Shaping a minibinder against the UPF0102 protein Dester_0694

The starting design is a helical minibinder of 89 residues that rests its second and third helices against the UPF0102 protein Dester_0694, from Desulfurobacteriaceae. All the structures and binding effects described here, however plausible, are computed predictions and have not been measured.

Target sequence: MEESERKKKGELGEKIASRYLLKKGYFIIKKNYKSSFGEIDIIAFDETTKTLLFVEVRLRSENFQVNPLETVDYKKQERIRKTALKFLSKIKFPYESIRFDVIGIIDQKGKLKIDHVEDAF

Starting design: MDEKLKRLREEYEERLSEILPEGELARGIRRNIIALFRNSFTKEFFIEIGKELIEQIVEVAEEEPSPENERNAKRAIKVLEAVIAELKD

This is the structural model for those sequences.
């Protein structure tokens, strides 16, 4: 039950982030990319800068004060970086740079706000 | 690059602003279709990612329903489906 609810929240967050990215004109290459090292929620591409985006999605509540645990901790950052390297080793795609972003989705009593942190780590 | 895909890109890329002229959703969709054409070196890649893009367009139009968004989504899906059908032929 708790795992099922966590999975539903993750899927909702990824859908909201995907819609945001589409409206901004980002090209989504892959969702829920997995490796033995970890997972990446969304892999997207900014055609204008030729930049691959490796995106971590976080669903947050604004009722919390700034919580240090809501940042992507170093262990998770390392897993994401290793997973991104695996992706890059397997794909032939004309990118010129890569970036690691965080999209925070803030639930304000039913209103959703997007906080897109570019180059977050 | 697949020759049929190259021709379809040339046919549609300049016409997209006429097909999807106005709105924030239309602009995002145009950029995505252009990126799909520019970064699809095989028809298999275009077909796979194009089907995913169709699903994303449906979801966005359902989240923000309006006559304009419905029209833009329908037009975009028609383009993607036509190209996919041509590539499968």
């Amino acid at each position: 039950m708790e795992e099922s609810e966590r999975k539903k929240k993750g899927e909702l967050g990824e859908k909201i982030a995907s819609r945001y990215l589409l409206k901004k004109g980002y090209f989504i290459i892959k969702k829920n990319y997995k490796s033995s090292f970890g997972e990446i929620d969304i892999i997207a591409f900014d055609e204008t800068t030729k930049t691959l985006l490796f995106v971590e999605v976080r669903l947050r509540s604004e009722n919390f004060q700034v919580n240090p645990l809501e940042t992507v901790d170093y262990k998770k950052q390392e897993r994401i970086r290793k997973t991104a390297l695996k992706f890059l080793s397997k794909i032939k795609f004309p990118y010129e740079s890569i970036r690691f972003d965080v999209i925070g989705i803030i639930d304000q009593k039913g209103k959703l706000k997007i906080d897109h942190v570019e180059d977050a780590f | 690059m697949d020759e049929k895909l190259k021709r379809l890109r040339e046919e549609y890329e300049e016409r997209l602003s006429e097909i999807l002229p106005e709105g924030e959703l239309a602009r995002g969709i145009r950029r995505n279709i252009i990126a799909l054409f520019r970064n699809s070196f095989t028809k298999e890649f275009f077909i796979e990612i194009g089907k995913e893009l169709i699903e994303q367009i449906v979801e966005v139009a359902e989240e923000e329903p309006s006559p304009e968004n419905e029209r833009n989504a329908k037009r975009a899906i028609k383009v993607l489906e036509a190209v996919i059908a041509e590539l499968k032929d």

Binder helix 2 runs past the target's G25 and Y26, across F27 on a strand, and on to E47 in a loop. Binder helix 3 meets the same strand at F27 and I28, then lies along a target helix carrying R19, L22 and K23. Each variant is made from, and compared with, the best design so far, called the working design. Replacements are always in the binder.

We begin with E59R, in helix 3, where the glutamate only grazes the target's K15 and R19. Predicted binding is reduced, and the replacement is dropped. The variant has no reliably modelled pose, so its contacts are unknown, but an arginine would probably be repelled by those positive neighbours.

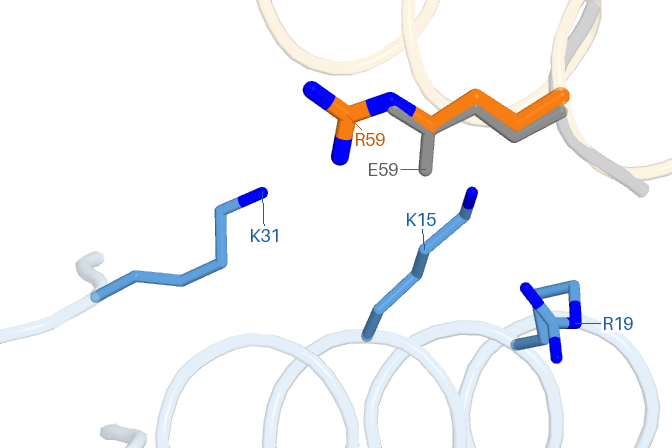
E59R is shown with the old side chain in gray, the new one in orange, and the target's K15, R19 and K31 in blue. Only one of the repeated predictions is pictured each time, with dashes for its possible hydrogen bonds; a bond that most other predictions lack is treated as absent in the text.

N32S changes a helix 2 asparagine that rests against the target's L22 and hydrogen bonds to the backbone of its Y26. The replacement is predicted to be harmless, and the working design stays as it is. Serine loses the L22 contact but keeps the hydrogen bond, while elsewhere the binder's E59 gains a salt bridge with the target's K31. A small polar side chain that still reaches the backbone appears to be enough.

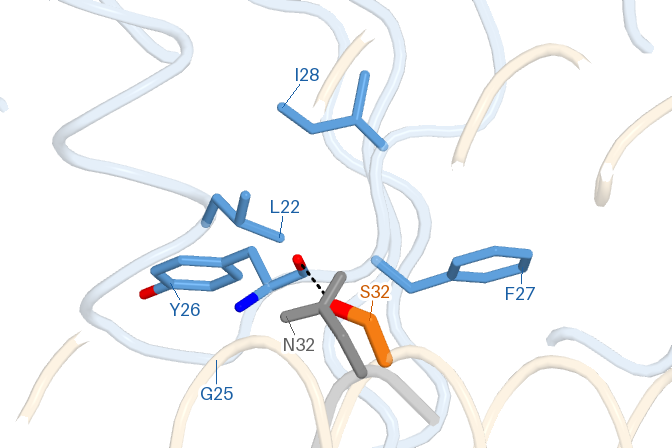
N32S is shown among the target's L22, G25, Y26, F27 and I28.

The next variant combines N32D, at that same hydrogen-bonding asparagine, with I57V, at a helix 3 isoleucine that just brushes the target's L22. The pair is predicted to be harmful and is set aside. No dependable pose emerges. Aspartate lacks the hydrogen bond donor that asparagine and serine share, which could cost the bond to the target's Y26, but the effect of I57V cannot be separated out.

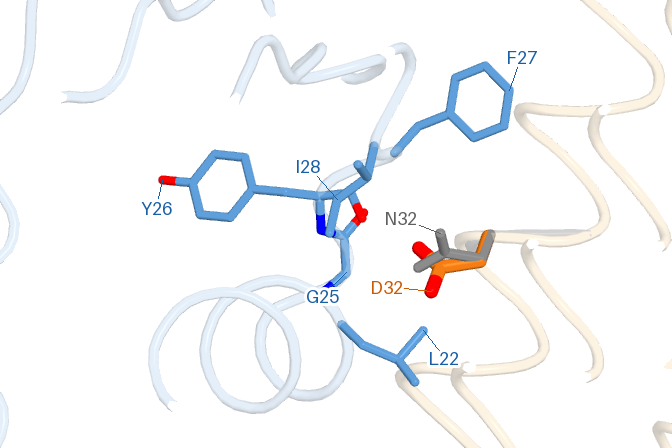
N32D is shown near the target's L22, Y26 and F27, with the variant laid onto the earlier design's pose.

R31N shortens a helix 2 arginine that hydrogen bonds to the backbone of the target's K24 and lies against G25. Predicted binding is unchanged, and arginine stays. The asparagine makes only glancing contact with G25 and lacks the hydrogen bond, which suggests that this bond contributes little.

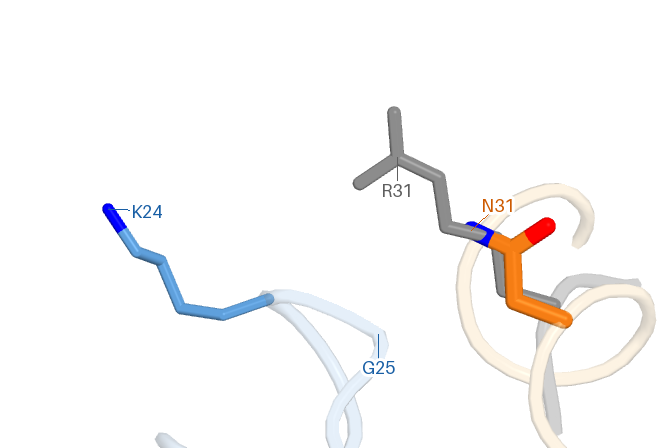
R31N is shown beside the target's K24 and G25.

E59Y puts an aromatic ring in place of the glutamate that skims the target's K15 and R19. This is predicted to be harmless, though it is not adopted. Tyrosine lies against both target residues, while the binder's E63 loses its packing against R19. The new contact may simply be paid for by the old one.

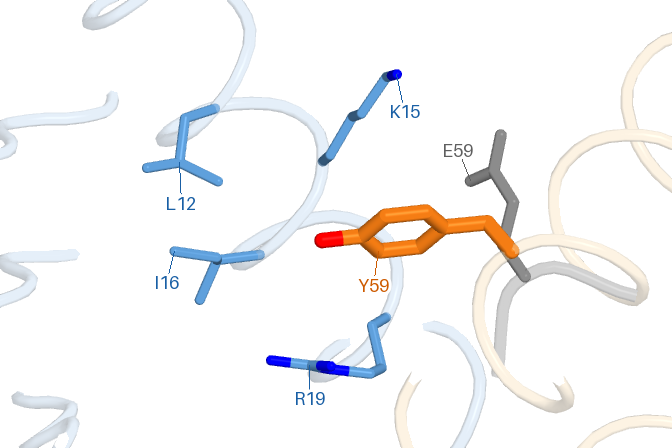
E59Y is shown with the target's L12, K15, I16 and R19.

R38K alters the helix 2 arginine that forms a salt bridge with the target's E47. Predicted binding stays about the same, and so the arginine is retained. Lysine makes the same salt bridge, so either positive side chain seems able to serve.

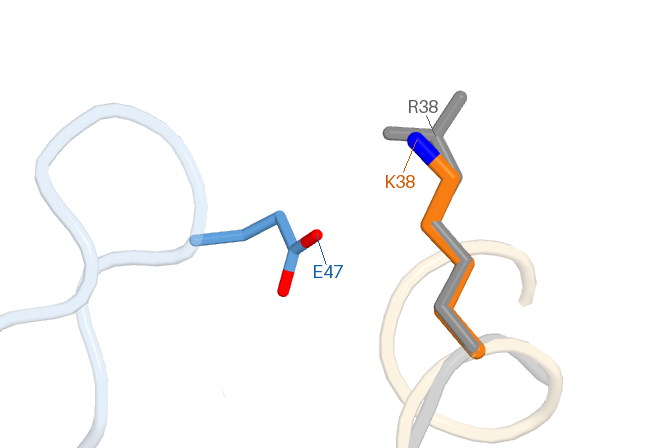
R38K is shown with the target's E47.

E24S replaces a helix 2 glutamate that leans on the target's K23. The variant leaves predicted binding unchanged and is not carried forward. Serine hardly reaches K23, implying that neither the packing nor the negative charge at this position matters much.

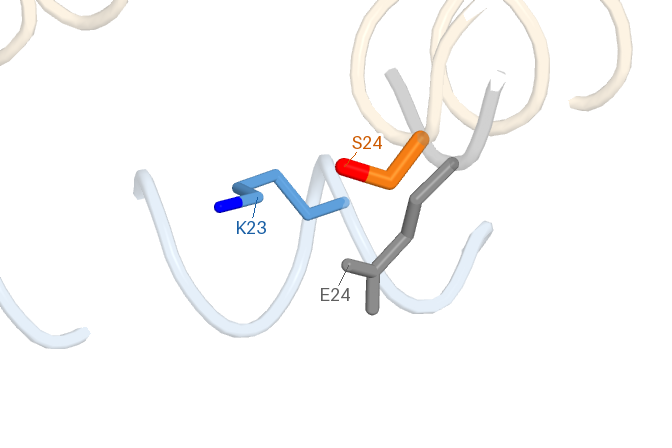
E24S is shown next to the target's K23.

R31E reverses the charge of the arginine that touches the target's G25 and bonds to the backbone of K24. The reversal is predicted to be harmless, and the working design remains the starting one. Glutamate keeps only the G25 contact. Elsewhere, the binder's R27 gains a hydrogen bond to the backbone of the target's K23, and the binder's E64 forms a salt bridge with the target's R19 as its neighbour E63 stops packing there. These adjustments may offset any loss, although R31N has already suggested that the position is tolerant.

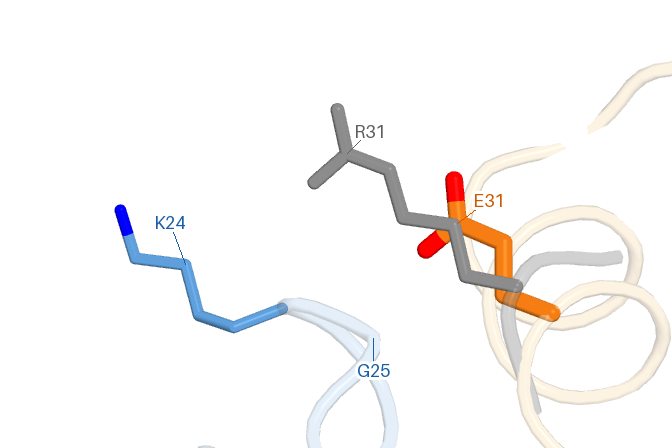
R31E is shown alongside the target's K24 and G25.

R31Y and V60E are made together. The arginine sits by the target's K24 and G25, and the valine, in helix 3, nestles among the target's R19, L22 and K23. Predicted binding is reduced, and neither replacement is kept. The variant cannot be placed on the target with confidence. Since position 31 has accepted other side chains, V60E is the likelier cause: despite the positive charges nearby, valine probably touches leucine and the nonpolar stems of arginine and lysine, a poor setting for a carboxylate. The bulky tyrosine could also contribute.

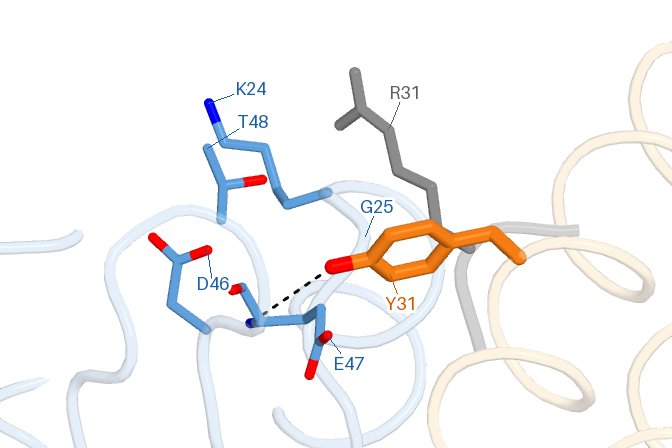
R31Y is shown with the target's K24, G25, D46, E47 and T48.

N32Y brings a large ring to the position where asparagine contacts the target's L22 and bonds to the backbone of Y26. It is predicted to be harmful and is discarded. There is no trustworthy pose to inspect. Given that serine is tolerated, a reasonable inference is that tyrosine is too large for this close approach to the target's backbone.

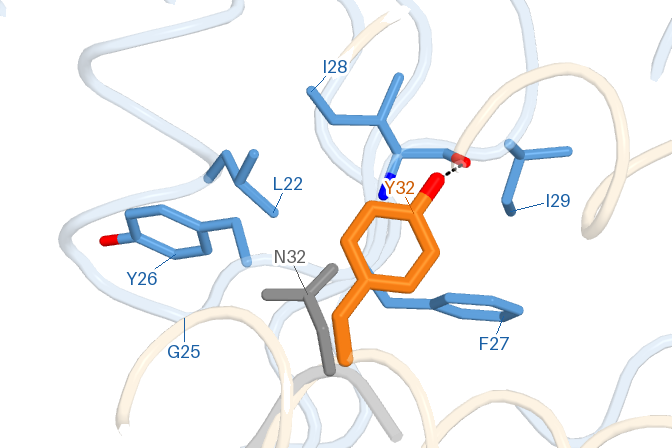
N32Y is shown with the target's L22 and the stretch from G25 to I29.

I49L exchanges a helix 3 isoleucine, which rests on the target's F27, for its isomer. Predicted binding is improved, and this variant becomes the working design. Leucine rests on F27 too, so the contacts alone do not explain the gain. Its branching may fit the ring better, or its greater preference for helices may steady the binder.

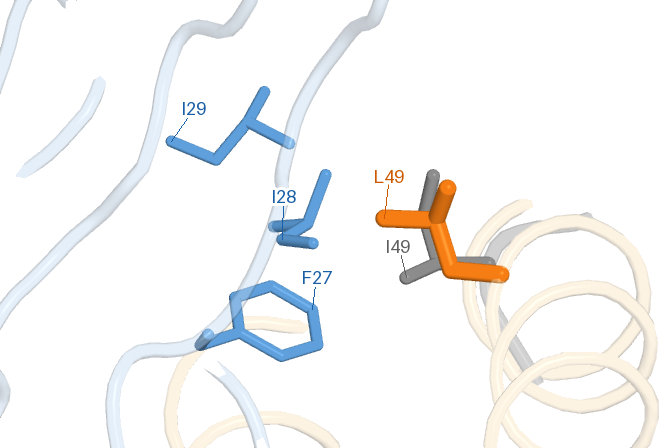
I49L is shown with the target's F27, I28 and I29.

E63R, made on the design that now carries L49, changes a helix 3 glutamate lying against the target's R19. The replacement is predicted to be harmful, so glutamate stays. The new arginine still packs against R19, but it brings like charges close together, and their repulsion is the likely cost.

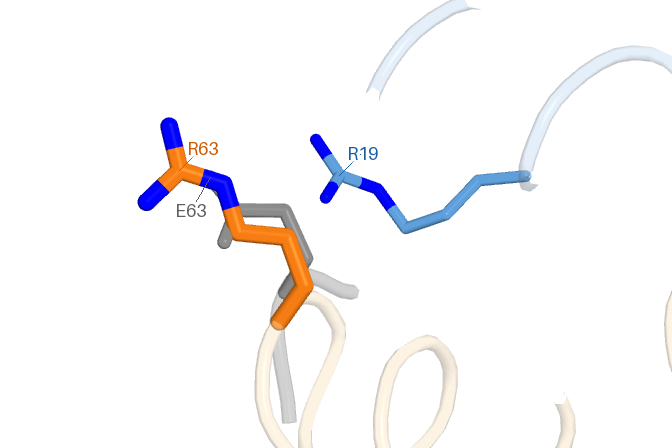
E63R is shown beside the target's R19.

E59D removes one methylene group from a glutamate that, in the working design, only just reaches the target's R19. Predicted binding is greatly improved, and D59 joins L49 in the working design. Aspartate forms salt bridges with the target's K15 and R19 and also packs against R19. Nearby, the binder's Q56 gains hydrogen bonds to the side chain and backbone of the target's S18, along with contact with its L22. The shorter acid seems to hold its charge where the basic residues can use it, perhaps letting helix 3 settle closer. With arginine harmful and tyrosine harmless in the predictions, both charge and reach appear to count here.

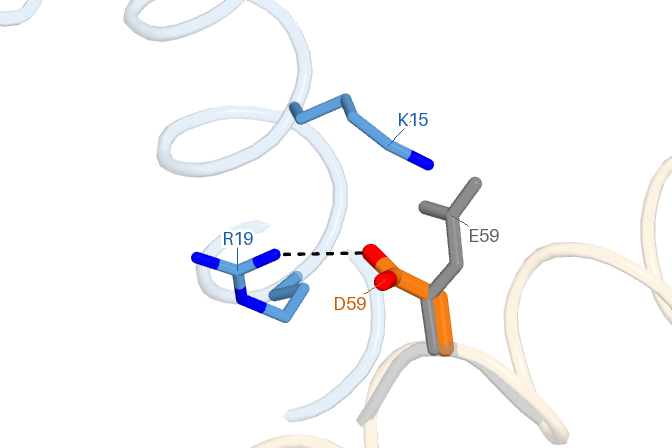
E59D is shown with the target's K15 and R19.

E24V and A35S come as a pair in helix 2. The glutamate touches the target's K23, and the alanine now touches the target's F27 and E47. Predicted binding is unchanged, and the pair is not taken up. Valine maintains the K23 contact, and serine keeps F27 but not E47. The binder's N39 picks up contact with the target's F45, while the binder's R38 stops packing against E47. These small gains and losses may cancel.

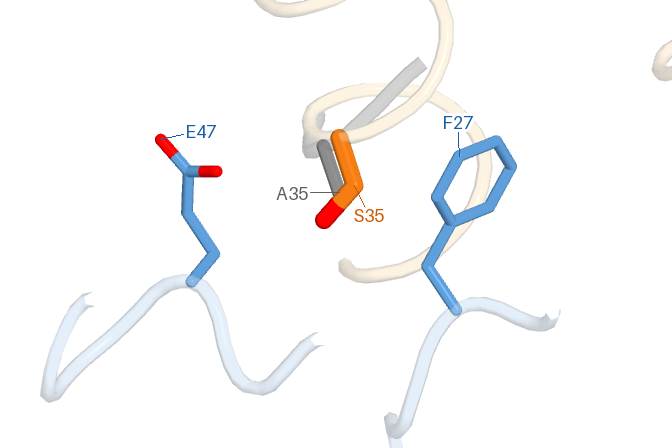
A35S is shown with the target's F27 and E47.

R31L is paired with N39G, also in helix 2. The arginine bonds to the backbone of the target's K24 and touches G25, while the asparagine hydrogen bonds to the target's E47 and lies against F93. Together they are predicted to be helpful, and both enter the working design. Leucine contacts the target's G25 and T48, and glycine only skims its K92, F93 and P94. The surrounding contacts shift as well. The binder's I34 takes over from A35 and R38 in packing against the target's E47, the binder's F41 moves from the target's P94 to F27, and the binder's R38 comes near the like charge of the target's K50. Better nonpolar packing may outweigh the lost hydrogen bonds, but neither replacement can be credited alone.

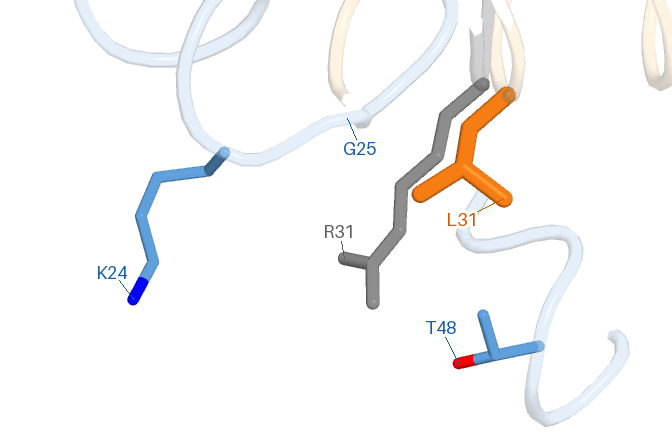
R31L is shown with the target's K24, G25 and T48.

I29L and L31E are then combined. The binder's I29, in helix 2, makes faint contact with the target's L22, and the binder's L31 sits against the target's G25 and T48. Predicted binding is greatly reduced, and the variant is rejected. No reliable pose is available to explain why. Glutamate at position 31 was predicted to be harmless earlier, so it is not unsuitable in every setting. It may cost more now that it displaces a leucine in a rearranged interface, or I29L may disturb the binder's own packing.

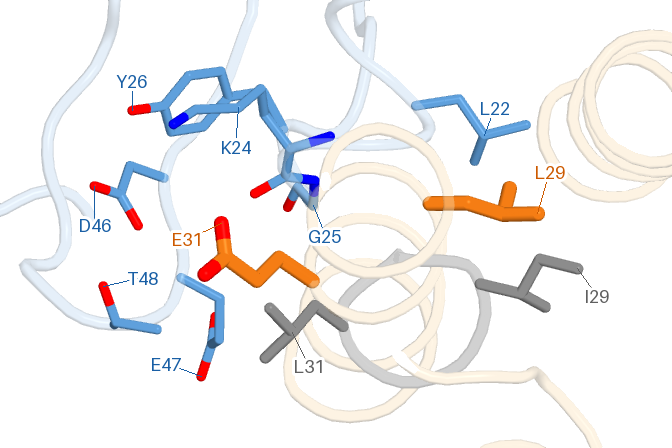
L31E and I29L are shown near the target's L22, G25 and T48, with the variant laid onto the earlier design's pose.

The best design overall therefore carries R31L, N39G, I49L and E59D. Its predicted binding is greatly improved over the start, and its interface is modelled with confidence.

Final design: MDEKLKRLREEYEERLSEILPEGELARGIRLNIIALFRGSFTKEFFIELGKELIEQIVDVAEEEPSPENERNAKRAIKVLEAVIAELKD

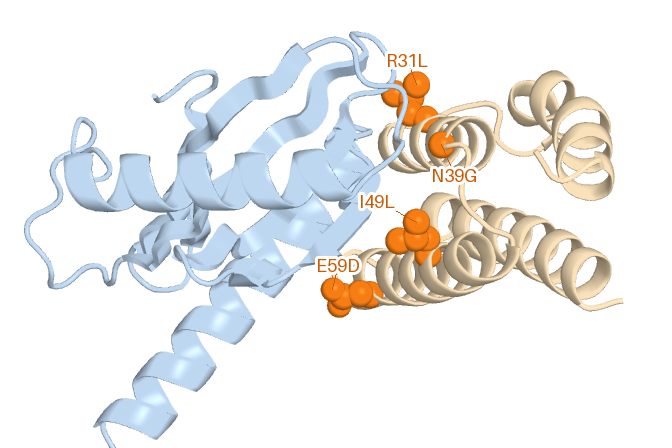
The whole final complex is shown with the target in pale blue, the binder in pale orange, and the side chains that differ from the start as orange spheres.

Against this target, the predictions favor a nonpolar cluster around the target's F27, supplied by the binder's A35, L36, F41 and L49, with leucine preferred to isoleucine at 49. Beside it, they favor a small, neutral polar residue at binder position 32, asparagine or serine, that hydrogen bonds to the backbone of the target's Y26. Leucine at 31 and glycine at 39 are favored as a pair. Either arginine or lysine at binder position 38 can pair with the target's E47, and binder position 24 is permissive.

Along the target's basic helix, the predictions favor acidic partners, above all a short aspartate at binder position 59 facing the target's K15 and R19, with glutamate kept at 63 and a nonpolar valine at 60 against the target's L22. They argue against arginine at 59 or 63 and against a bulky ring at 32. They also disfavor N32D with I57V, R31Y with V60E, and especially I29L with L31E, although in each of these pairs the share of each replacement remains unknown.